# Recognition of a strand edge on RPABC3 by a minibinder

The surface covered by the binder centers on the edge of a β-strand, where backbone groups are available for hydrogen bonding. Nonpolar side chains lie alongside it, and the surrounding loops present a tryptophan, a proline, a pair of glycines and several charged residues. The target is RPABC3 from Agaricomycetes, a subunit shared by RNA polymerases I, II and III.

Target sequence: MASNSSNVIFDDIFTISDIDKEGKKFDRVSRLYAHSKNYDMDLTLDYNVELYPLQQDQSFALALASSLARGPPTAGGDDDKDNDVWRPDGKGRRGLEEDYEYVMYGKVYRFDGGAAEIVTAYASFGGLLMSLTGSFRHMTGIVLGDPVYILLRK

Starting minibinder, 88 residues: DDDDEPLTAYVNIIFKRDGKVRIFSDEFEARSEEEAVERAEEYLIRFYRIPDYESFEELLDALEEAGFNVEKNVAEEDGSYRVEFRFR

Backbone model:
């Protein structure tokens, strides 16, 4: 499905139901609430609304990725680890981020399952928080403690 | 007395060009705004994987020669520090 052994670990299209429905603490940050089209996932996501405005009822594509590298891993695996970090000056590799408008880098810090088959993964992007709730069968690539990229486009 | 318990500090590297936004972040502990700034500047130097600038000003000069202007913003927000480096 993904680009054949892609580093994309989750993707879906989300439609925003609410923005800042519980109030807003910071002028530059909003919290969106959204539901996905294909996998019936519920999302909350903090994002920089000053840089990337979004509106209620708007849809956007969301991907989570373990690396921005495209396609199958190459034979230069160890060298690729040194190039996994995106750099604004273009000295890193060009990758998945080229297809997306808004990218954040962070870490999966919590994974809750409880007694039900519905699970919630949590990630922090420098204090901007994500929660993603739904069936574990669609979230098997999300690993507690791992770095993660979140990629958005309208 | 050690009433200066460290606070969480965030560093954000923010790039916006041609309608594309990239935000790279990390977090650490800092005991003062000055320490938060020092650690965030060290993070930016390592982010570029350029090991031996003698000062943050030298890094900024090199980035400007490469076509980037970097704005530094520092704030204390809700019990934490935030240091932001915004690339033009």
């Amino acid at each position: 499905m993904a680009s054949n052994s892609s580093n994309v670990i989750f993707d879906d299209i989300f439609t925003i139901s609410d923005i800042d429905k519980e109030g807003k603490k910071f002028d530059r940050v909003s919290r969106l609430y959204a539901h996905s089209k294909n996998y019936d996932m519920d999302l909350t996501l903090d994002y920089n609304v000053e840089l990337y405005p979004l509106q209620q009822d708007q849809s956007f594509a969301l991907a989570l990725a373990s690396s921005l590298a495209r396609g199958p891993p190459t034979a230069g695996g160890d060298d690729d680890k040194d190039n996994d970090v995106w750099r604004p000056d273009g000295k890193g590799r060009r990758g998945l981020e080229e297809d997306y408008e808004y990218v954040m880098y962070g870490k999966v810090y919590r994974f809750d399952g409880g007694a039900a088959e519905i699970v919630t993964a949590y990630a922090s992007f420098g204090g901007l928080l994500m929660s993603l709730t739904g069936s574990f069968r669609h979230m098997t690539g999300i690993v507690l403690g791992d770095p993660v990229y979140i990629l958005l486009r309208k | 007395d050690d009433d200066d318990e460290p606070l969480t500090a965030y560093v954000n590297i923010i790039f916006k060009r041609d309608g594309k936004v990239r935000i790279f972040s990390d977090e650490f502990e800092a005991r003062s705004e000055e320490e938060a700034v020092e650690r965030a500047e060290e993070y930016l130097i390592r982010f570029y994987r350029i090991p031996d600038y003698e000062s943050f000003e030298e890094l900024l000069d090199a980035l400007e020669e490469a076509g980037f202007n970097v704005e530094k913003n520092v704030a204390e927000e809700d019990g934490s520090y935030r240091v932001e480096f915004r690339f033009r």

All structures and binding effects described here come from computation, not measurement.

In the starting model, the binder's second strand pairs with the target's E101, V103 and Y105 through the backbones of V21 and I23. The binder's first strand and first helix meet the target loop bearing W86 and P88. Each variant is compared with the reference, the best design so far, which is initially the starting design.

## V21F

The predicted effect of V21F is strongly unfavorable for binding. In the reference, the binder's V21 rests against the target's L51 and Y102, while its backbone pairs with E101 and V103. With phenylalanine, no reliable arrangement of the complex emerges. A plausible inference is that the ring is too large for a site so close to the paired backbones.

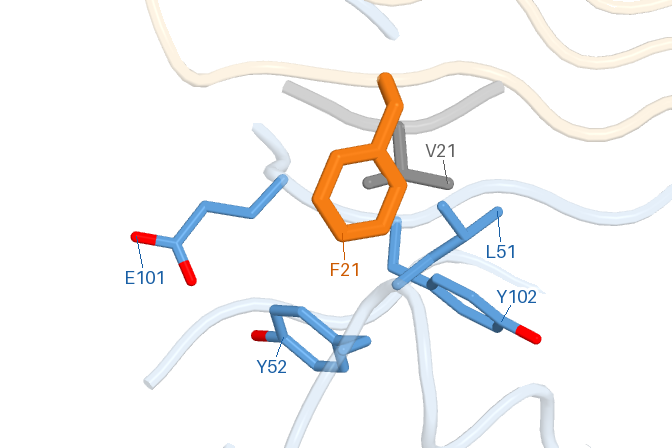
V21F beside the target's L51, Y52, E101 and Y102, with the old side chain in gray, the new one in orange and target residues in blue. In every panel, a dashed line is a polar contact in that particular model; the discussion ignores those that don't recur across predictions.

## I14R

If the binder undergoes I14R, its complex with the target is expected to form less readily. The isoleucine, on the first strand, only grazes the target's L51. Arginine makes fuller contact with that leucine but brings a positive charge near the target's R28, and the binder's E77 loses its contact with the target's F26. Repulsion between the arginines may outweigh the added packing.

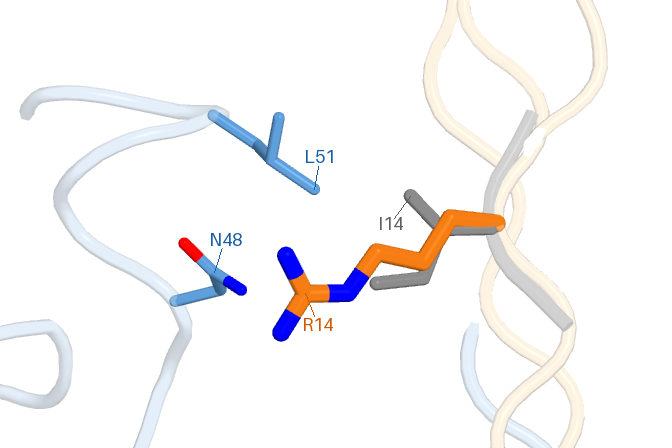
I14R with the target's N48 and L51.

## F15L/I23L/S25D/R82F

Relative to the reference, F15L/I23L/S25D/R82F sharply lowers predicted affinity. The original F15 lies against the target's W86 and P88, and I23 against Y102 and M104. The binder's S25 sits at the fringe of the target's Y105, F125 and G126, and its R82 hydrogen-bonds to the G126 backbone. The variant cannot be placed on the target with any certainty, and the loss cannot be assigned to one replacement.

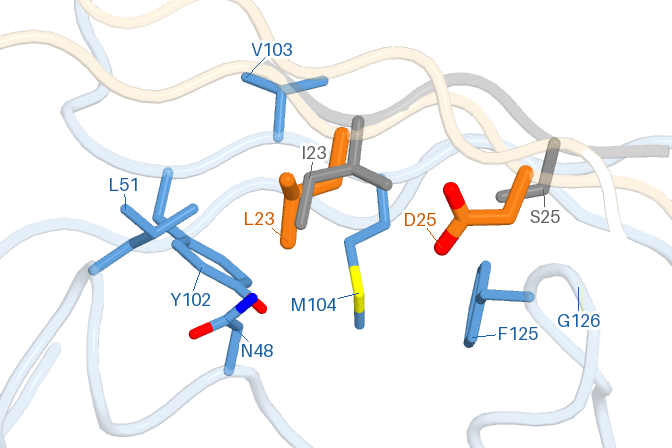
I23L and S25D among target residues including Y102, M104, F125 and G126.

## R86N

R86N is computed to be roughly neutral for binding. The binder's R86, on the fourth strand, only brushes the target's E50 and L51, and asparagine makes no persistent contact. In this reference the arginine appears to contribute little, so little is lost by shortening it. The variant is not carried forward.

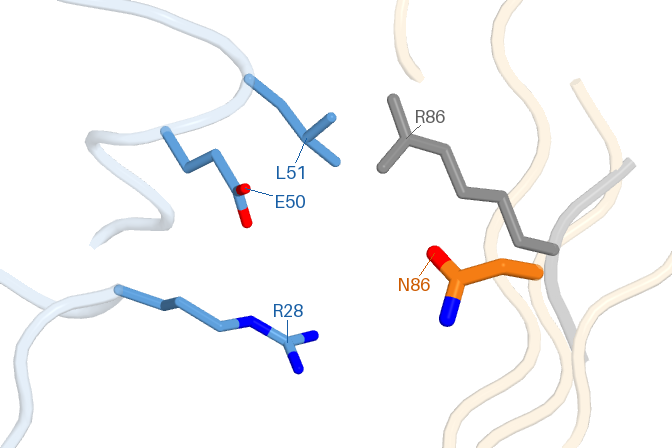
R86N near the target's R28, E50 and L51.

## R22K/Y48D/R49H/E77M

With R22K/Y48D/R49H/E77M, the complex is predicted to form less readily. The binder's R22 lies along the target's W86, E97 and V103 and hydrogen-bonds to the backbone of E97, Y100 and E101. Lysine keeps the charge and the W86 and E97 contacts, but not those bonds.

In the first helix, aspartate gives up the hold of Y48 on the target's R87, P88 and D89. H49 trades the target's D82 for a hydrogen bond to Y149, M77 leaves F26, and the binder settles in a shifted position. Lost anchoring at positions 22 and 48 is a reasonable explanation, although neither is isolated here.

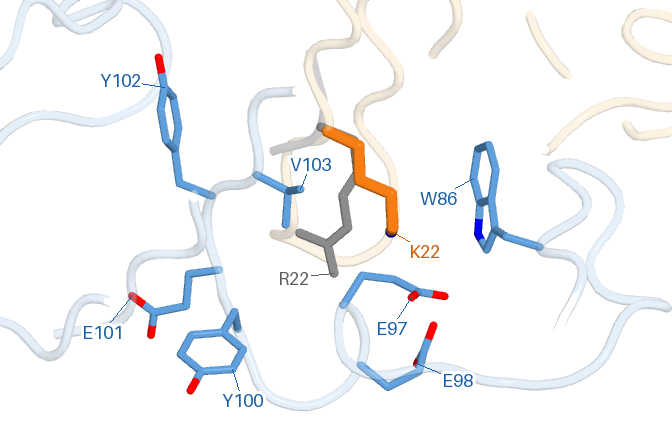
R22K with the target's W86, E97, Y100, E101 and V103.

## F15Y

F15Y keeps modelled affinity at about the level of the reference. Tyrosine lies against the target's W86 and P88 just as phenylalanine does, though the binder's R49 loses touch with the target's D82. The ring appears to be the useful feature, and the hydroxyl adds no evident interaction. F15 is retained.

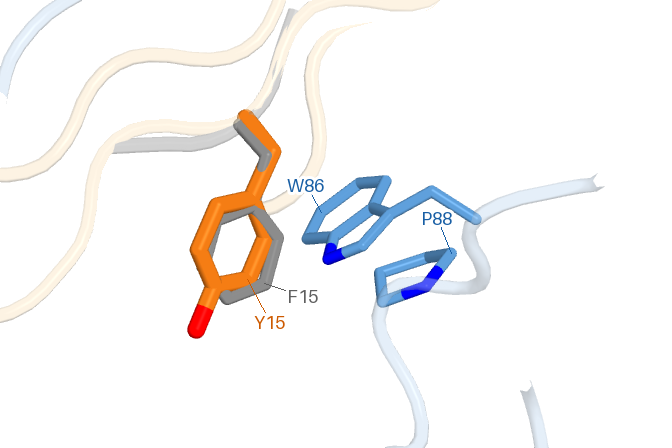
F15Y with the target's W86 and P88.

## V21K

V21K is predicted to be unfavorable for binding. The binder adopts a different orientation, in which lysine only skims the target's E101. The valine's contacts with L51 and Y102 disappear, along with the backbone pairing at this position. A long, charged side chain seems poorly suited to this nonpolar site.

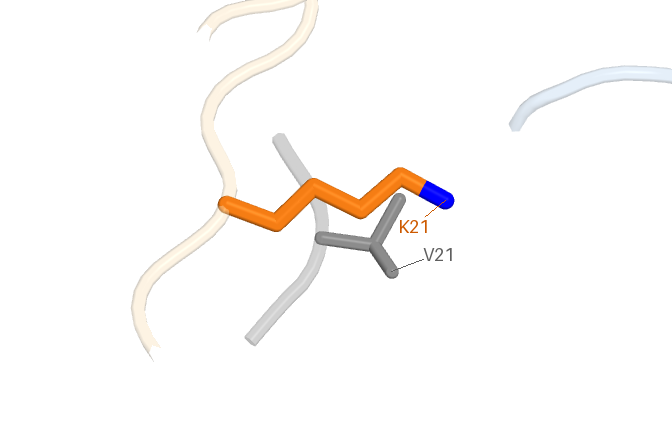
V21K, with the old binder laid onto the new pose and no target residue close enough to be drawn.

## Y10E/R22T/Y48L/E77A

A binder carrying Y10E/R22T/Y48L/E77A is expected to form its complex less readily. Y10 covers the target's G126 and G127, whereas glutamate reaches only G126. T22 retains just the V103 contact, L48 sits loosely by the target's V85, W86 and P88, and A77 no longer reaches F26. The binder moves, and its I23 loses the backbone bond to the target's Y105. Smaller side chains thin the interface in several places at once, so their shares of the loss are unknown.

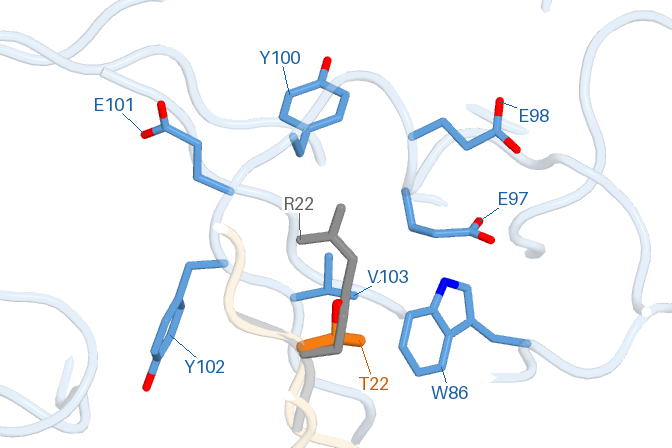
R22T with the target's W86, E97, Y100, E101 and V103.

## V21W

Against the reference, V21W greatly lowers predicted affinity. Where valine fits against the target's L51 and Y102, tryptophan yields no dependable model of the complex. Together with V21F, this suggests that nonpolar character is insufficient here: the side chain must also be compact.

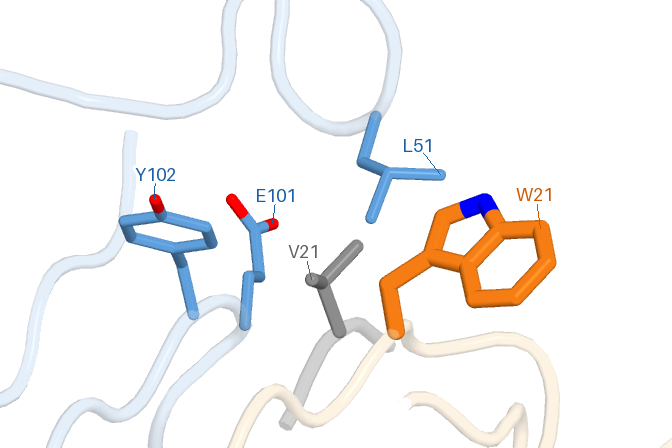
V21W beside the target's L51, E101 and Y102.

## R22Y

The computed effect of R22Y is unfavorable for binding. Tyrosine preserves contact with the target's W86, E97 and V103 but makes none of arginine's hydrogen bonds to the target backbone. Elsewhere, the binder's I14 gains contact with the target's L51, while its K16, I23 and F47 each lose an interaction.

This variant isolates position 22. Since the same neighbors are still touched, the likely deficit is the guanidinium group, which can donate hydrogen bonds to several carbonyls at once. Lysine and threonine also fail to reproduce that network.

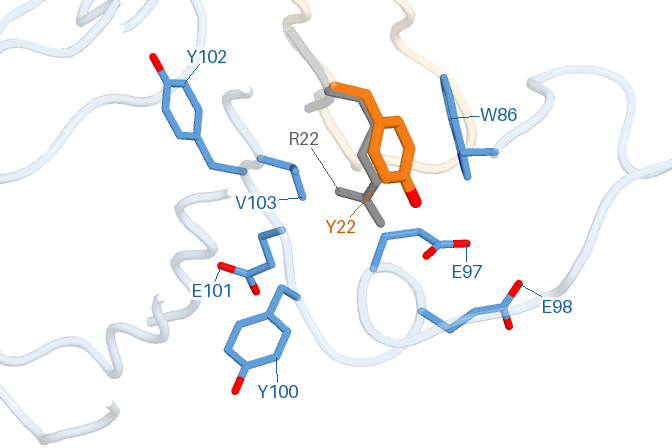
R22Y with the target's W86, E97, Y100, E101 and V103.

## V21I/R22F/I23N/F24P

After V21I/R22F/I23N/F24P, the complex is predicted to form less readily. These replacements run along the binder's pairing strand. I21 keeps the valine's interactions and adds the target's Y52. F22 finds nonpolar partners, including L68 and Y149, but lacks arginine's hydrogen bonds. N23 loses the Y102 contact and the backbone bond to Y105, and P24 gives up the phenylalanine's contacts with W86 and Y149.

Proline has no amide hydrogen and fits poorly in a β-strand, so it may help to loosen the pairing. The binder shifts and gains a salt bridge from its D52 to the target's R87, which evidently does not compensate.

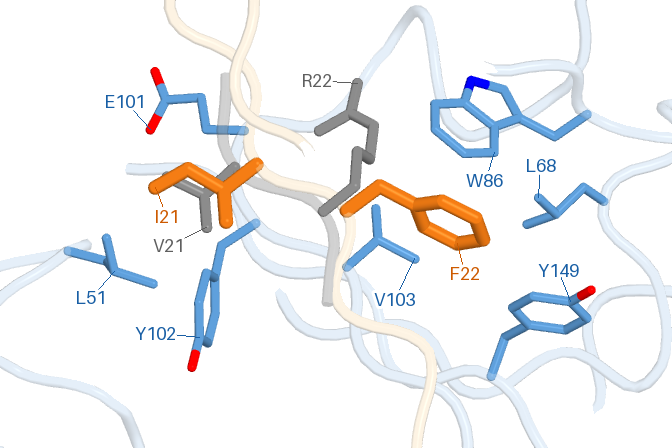
V21I and R22F among the target's L51, L68, W86, Y102, V103 and Y149.

## F15V

With the reference as the baseline, F15V lowers modelled affinity. Valine still touches the target's W86 but no longer reaches P88, and the binder's E77 loses the target's F26. Since tyrosine is tolerated, the inference is that a ring is useful for spanning the tryptophan and the proline.

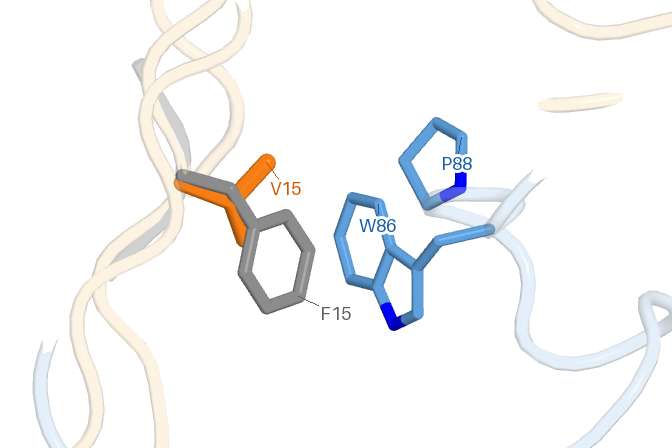
F15V with the target's W86 and P88.

## K16V

K16V is predicted to be favorable for binding. The lysine, on the first strand, touches the target's L51 and hydrogen-bonds to its backbone. Valine keeps only the nonpolar contact, and the binder's R86 now also rests against L51. The binder's F47, Y48 and F68 each lose an interaction with the target's V85–D89 loop, so the contacts alone do not explain the gain. Valine's preference for β-strands and its match to a leucine neighbor may contribute. This variant becomes the reference.

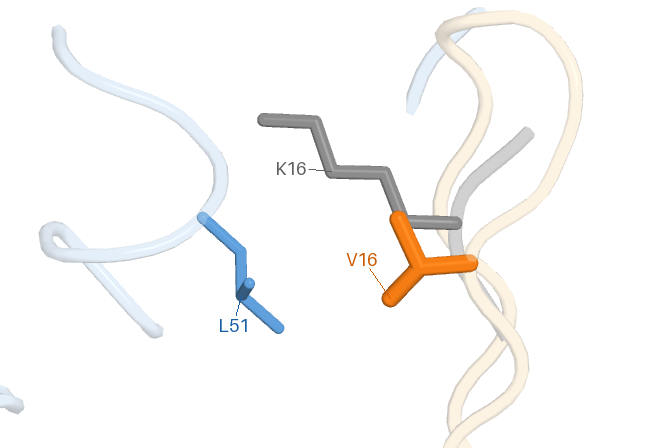
K16V with the target's L51.

## I23M

If the new reference undergoes I23M, its complex is expected to form more readily. Methionine preserves the backbone bonds to the target's V103 and Y105 and the contact with M104, while exchanging Y102 for L128. Its flexible, unbranched chain probably reaches into this nonpolar patch better than isoleucine can. The reference now carries K16V/I23M.

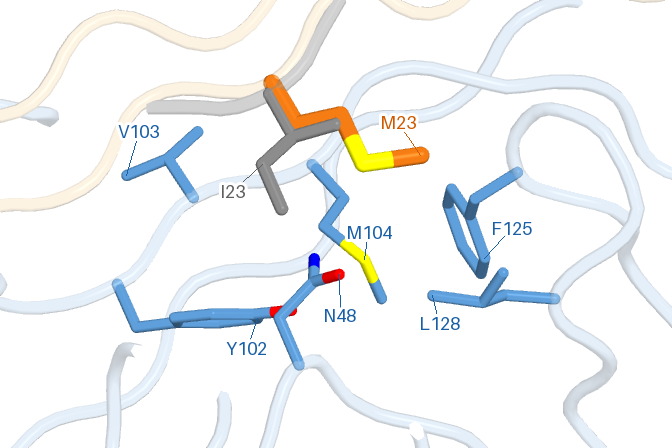
I23M among the target's Y102, V103, M104, F125 and L128.

## I13L/F24L/Y48F/N73T

Compared with that reference, I13L/F24L/Y48F/N73T raises predicted affinity. At position 24, leucine keeps the target's W86 and trades Y149 for V85 and Y105. F48 gives up the tyrosine's contact with the target's P88 and only grazes R87. Position 13 has no lasting target contact before or after, and T73 loses a marginal one with the target's R28.

Nearby, the binder's M23 gains the target's F125, its S25 hydrogen-bonds to the G126 backbone, and its F47 forms a backbone hydrogen bond with R87. The pairing strand may be seated more closely, but no single replacement can be credited. All four enter the reference.

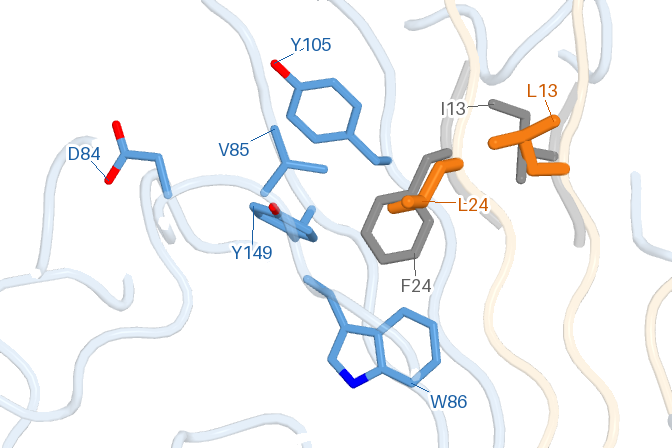
F24L and I13L, with target residues including V85, W86, Y105 and Y149.

## F15M/M23F/R82N/R86F

The computed effect of F15M/M23F/R82N/R86F is strongly unfavorable for binding. M15 keeps the target's W86 but loses P88, as valine does. F23 retains methionine's interactions and adds G126, while N82 gives up only faint contacts. The binder's R86 by now forms a salt bridge with the target's E50, despite lying near R28, and phenylalanine keeps only its L51 contact.

The binder is displaced. Its K20 gains bonds to the target's E98, but its Y10 and N12 lose their hold on the G126–G127 loop. Any of these changes could contribute, and the variant is not kept.

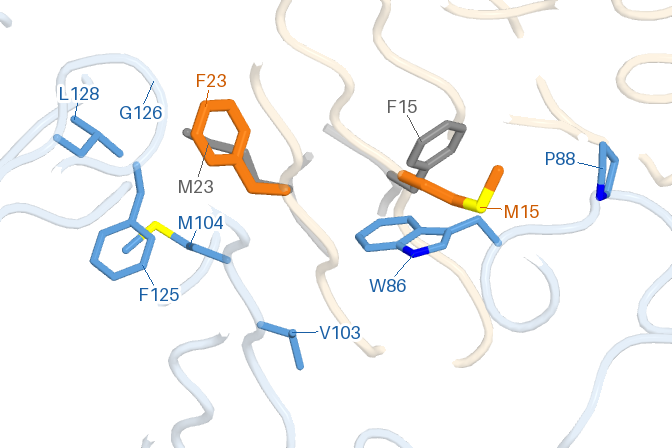
M23F and F15M with the target's W86, P88, M104, F125 and G126.

## The resulting design

The best design overall carries I13L/K16V/I23M/F24L/Y48F/N73T. Its predicted binding is far better than that of the starting design, and its interface is modelled with confidence.

Final sequence: DDDDEPLTAYVNLIFVRDGKVRMLSDEFEARSEEEAVERAEEYLIRFFRIPDYESFEELLDALEEAGFNVEKTVAEEDGSYRVEFRFR

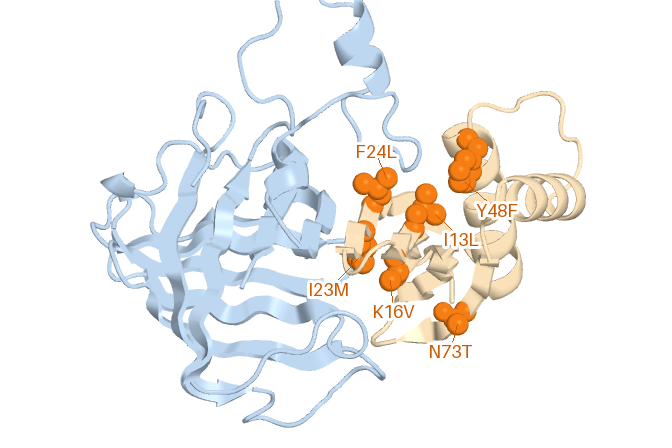
The whole final complex, with the target in pale blue, the binder in pale orange and side chains that differ from the start as orange spheres.

## What the target asks of a binder

The predictions favor an intact binder strand, positions 21–25, paired with the target's E101–Y105 edge. Position 21 suits a compact nonpolar residue such as valine against the target's L51 and Y102. Position 22 suits arginine, bonded to the target backbone at E97, Y100 and E101. Methionine is favored at 23, beside the target's M104 and F125. Leucine at 24 fits against V85, W86 and Y105, though its benefit is seen only in combination.

On the binder's first strand, the models favor phenylalanine or tyrosine at 15, across the target's W86 and P88, and valine over lysine at 16, beside L51. The binder's Y10, N12 and S25 hold the target's glycine loop. Peripheral salt bridges join its E71, D78 and R86 to the target's R28, K25 and E50, respectively, but their individual worth in the final design is untested.

The predictions argue against aromatic bulk or lysine at binder position 21, loss of the arginine at 22, loss of the ring at 15, and arginine at 14, near the target's R28. Proline or aspartate within the pairing strand also warrants caution, although each appears only alongside other replacements.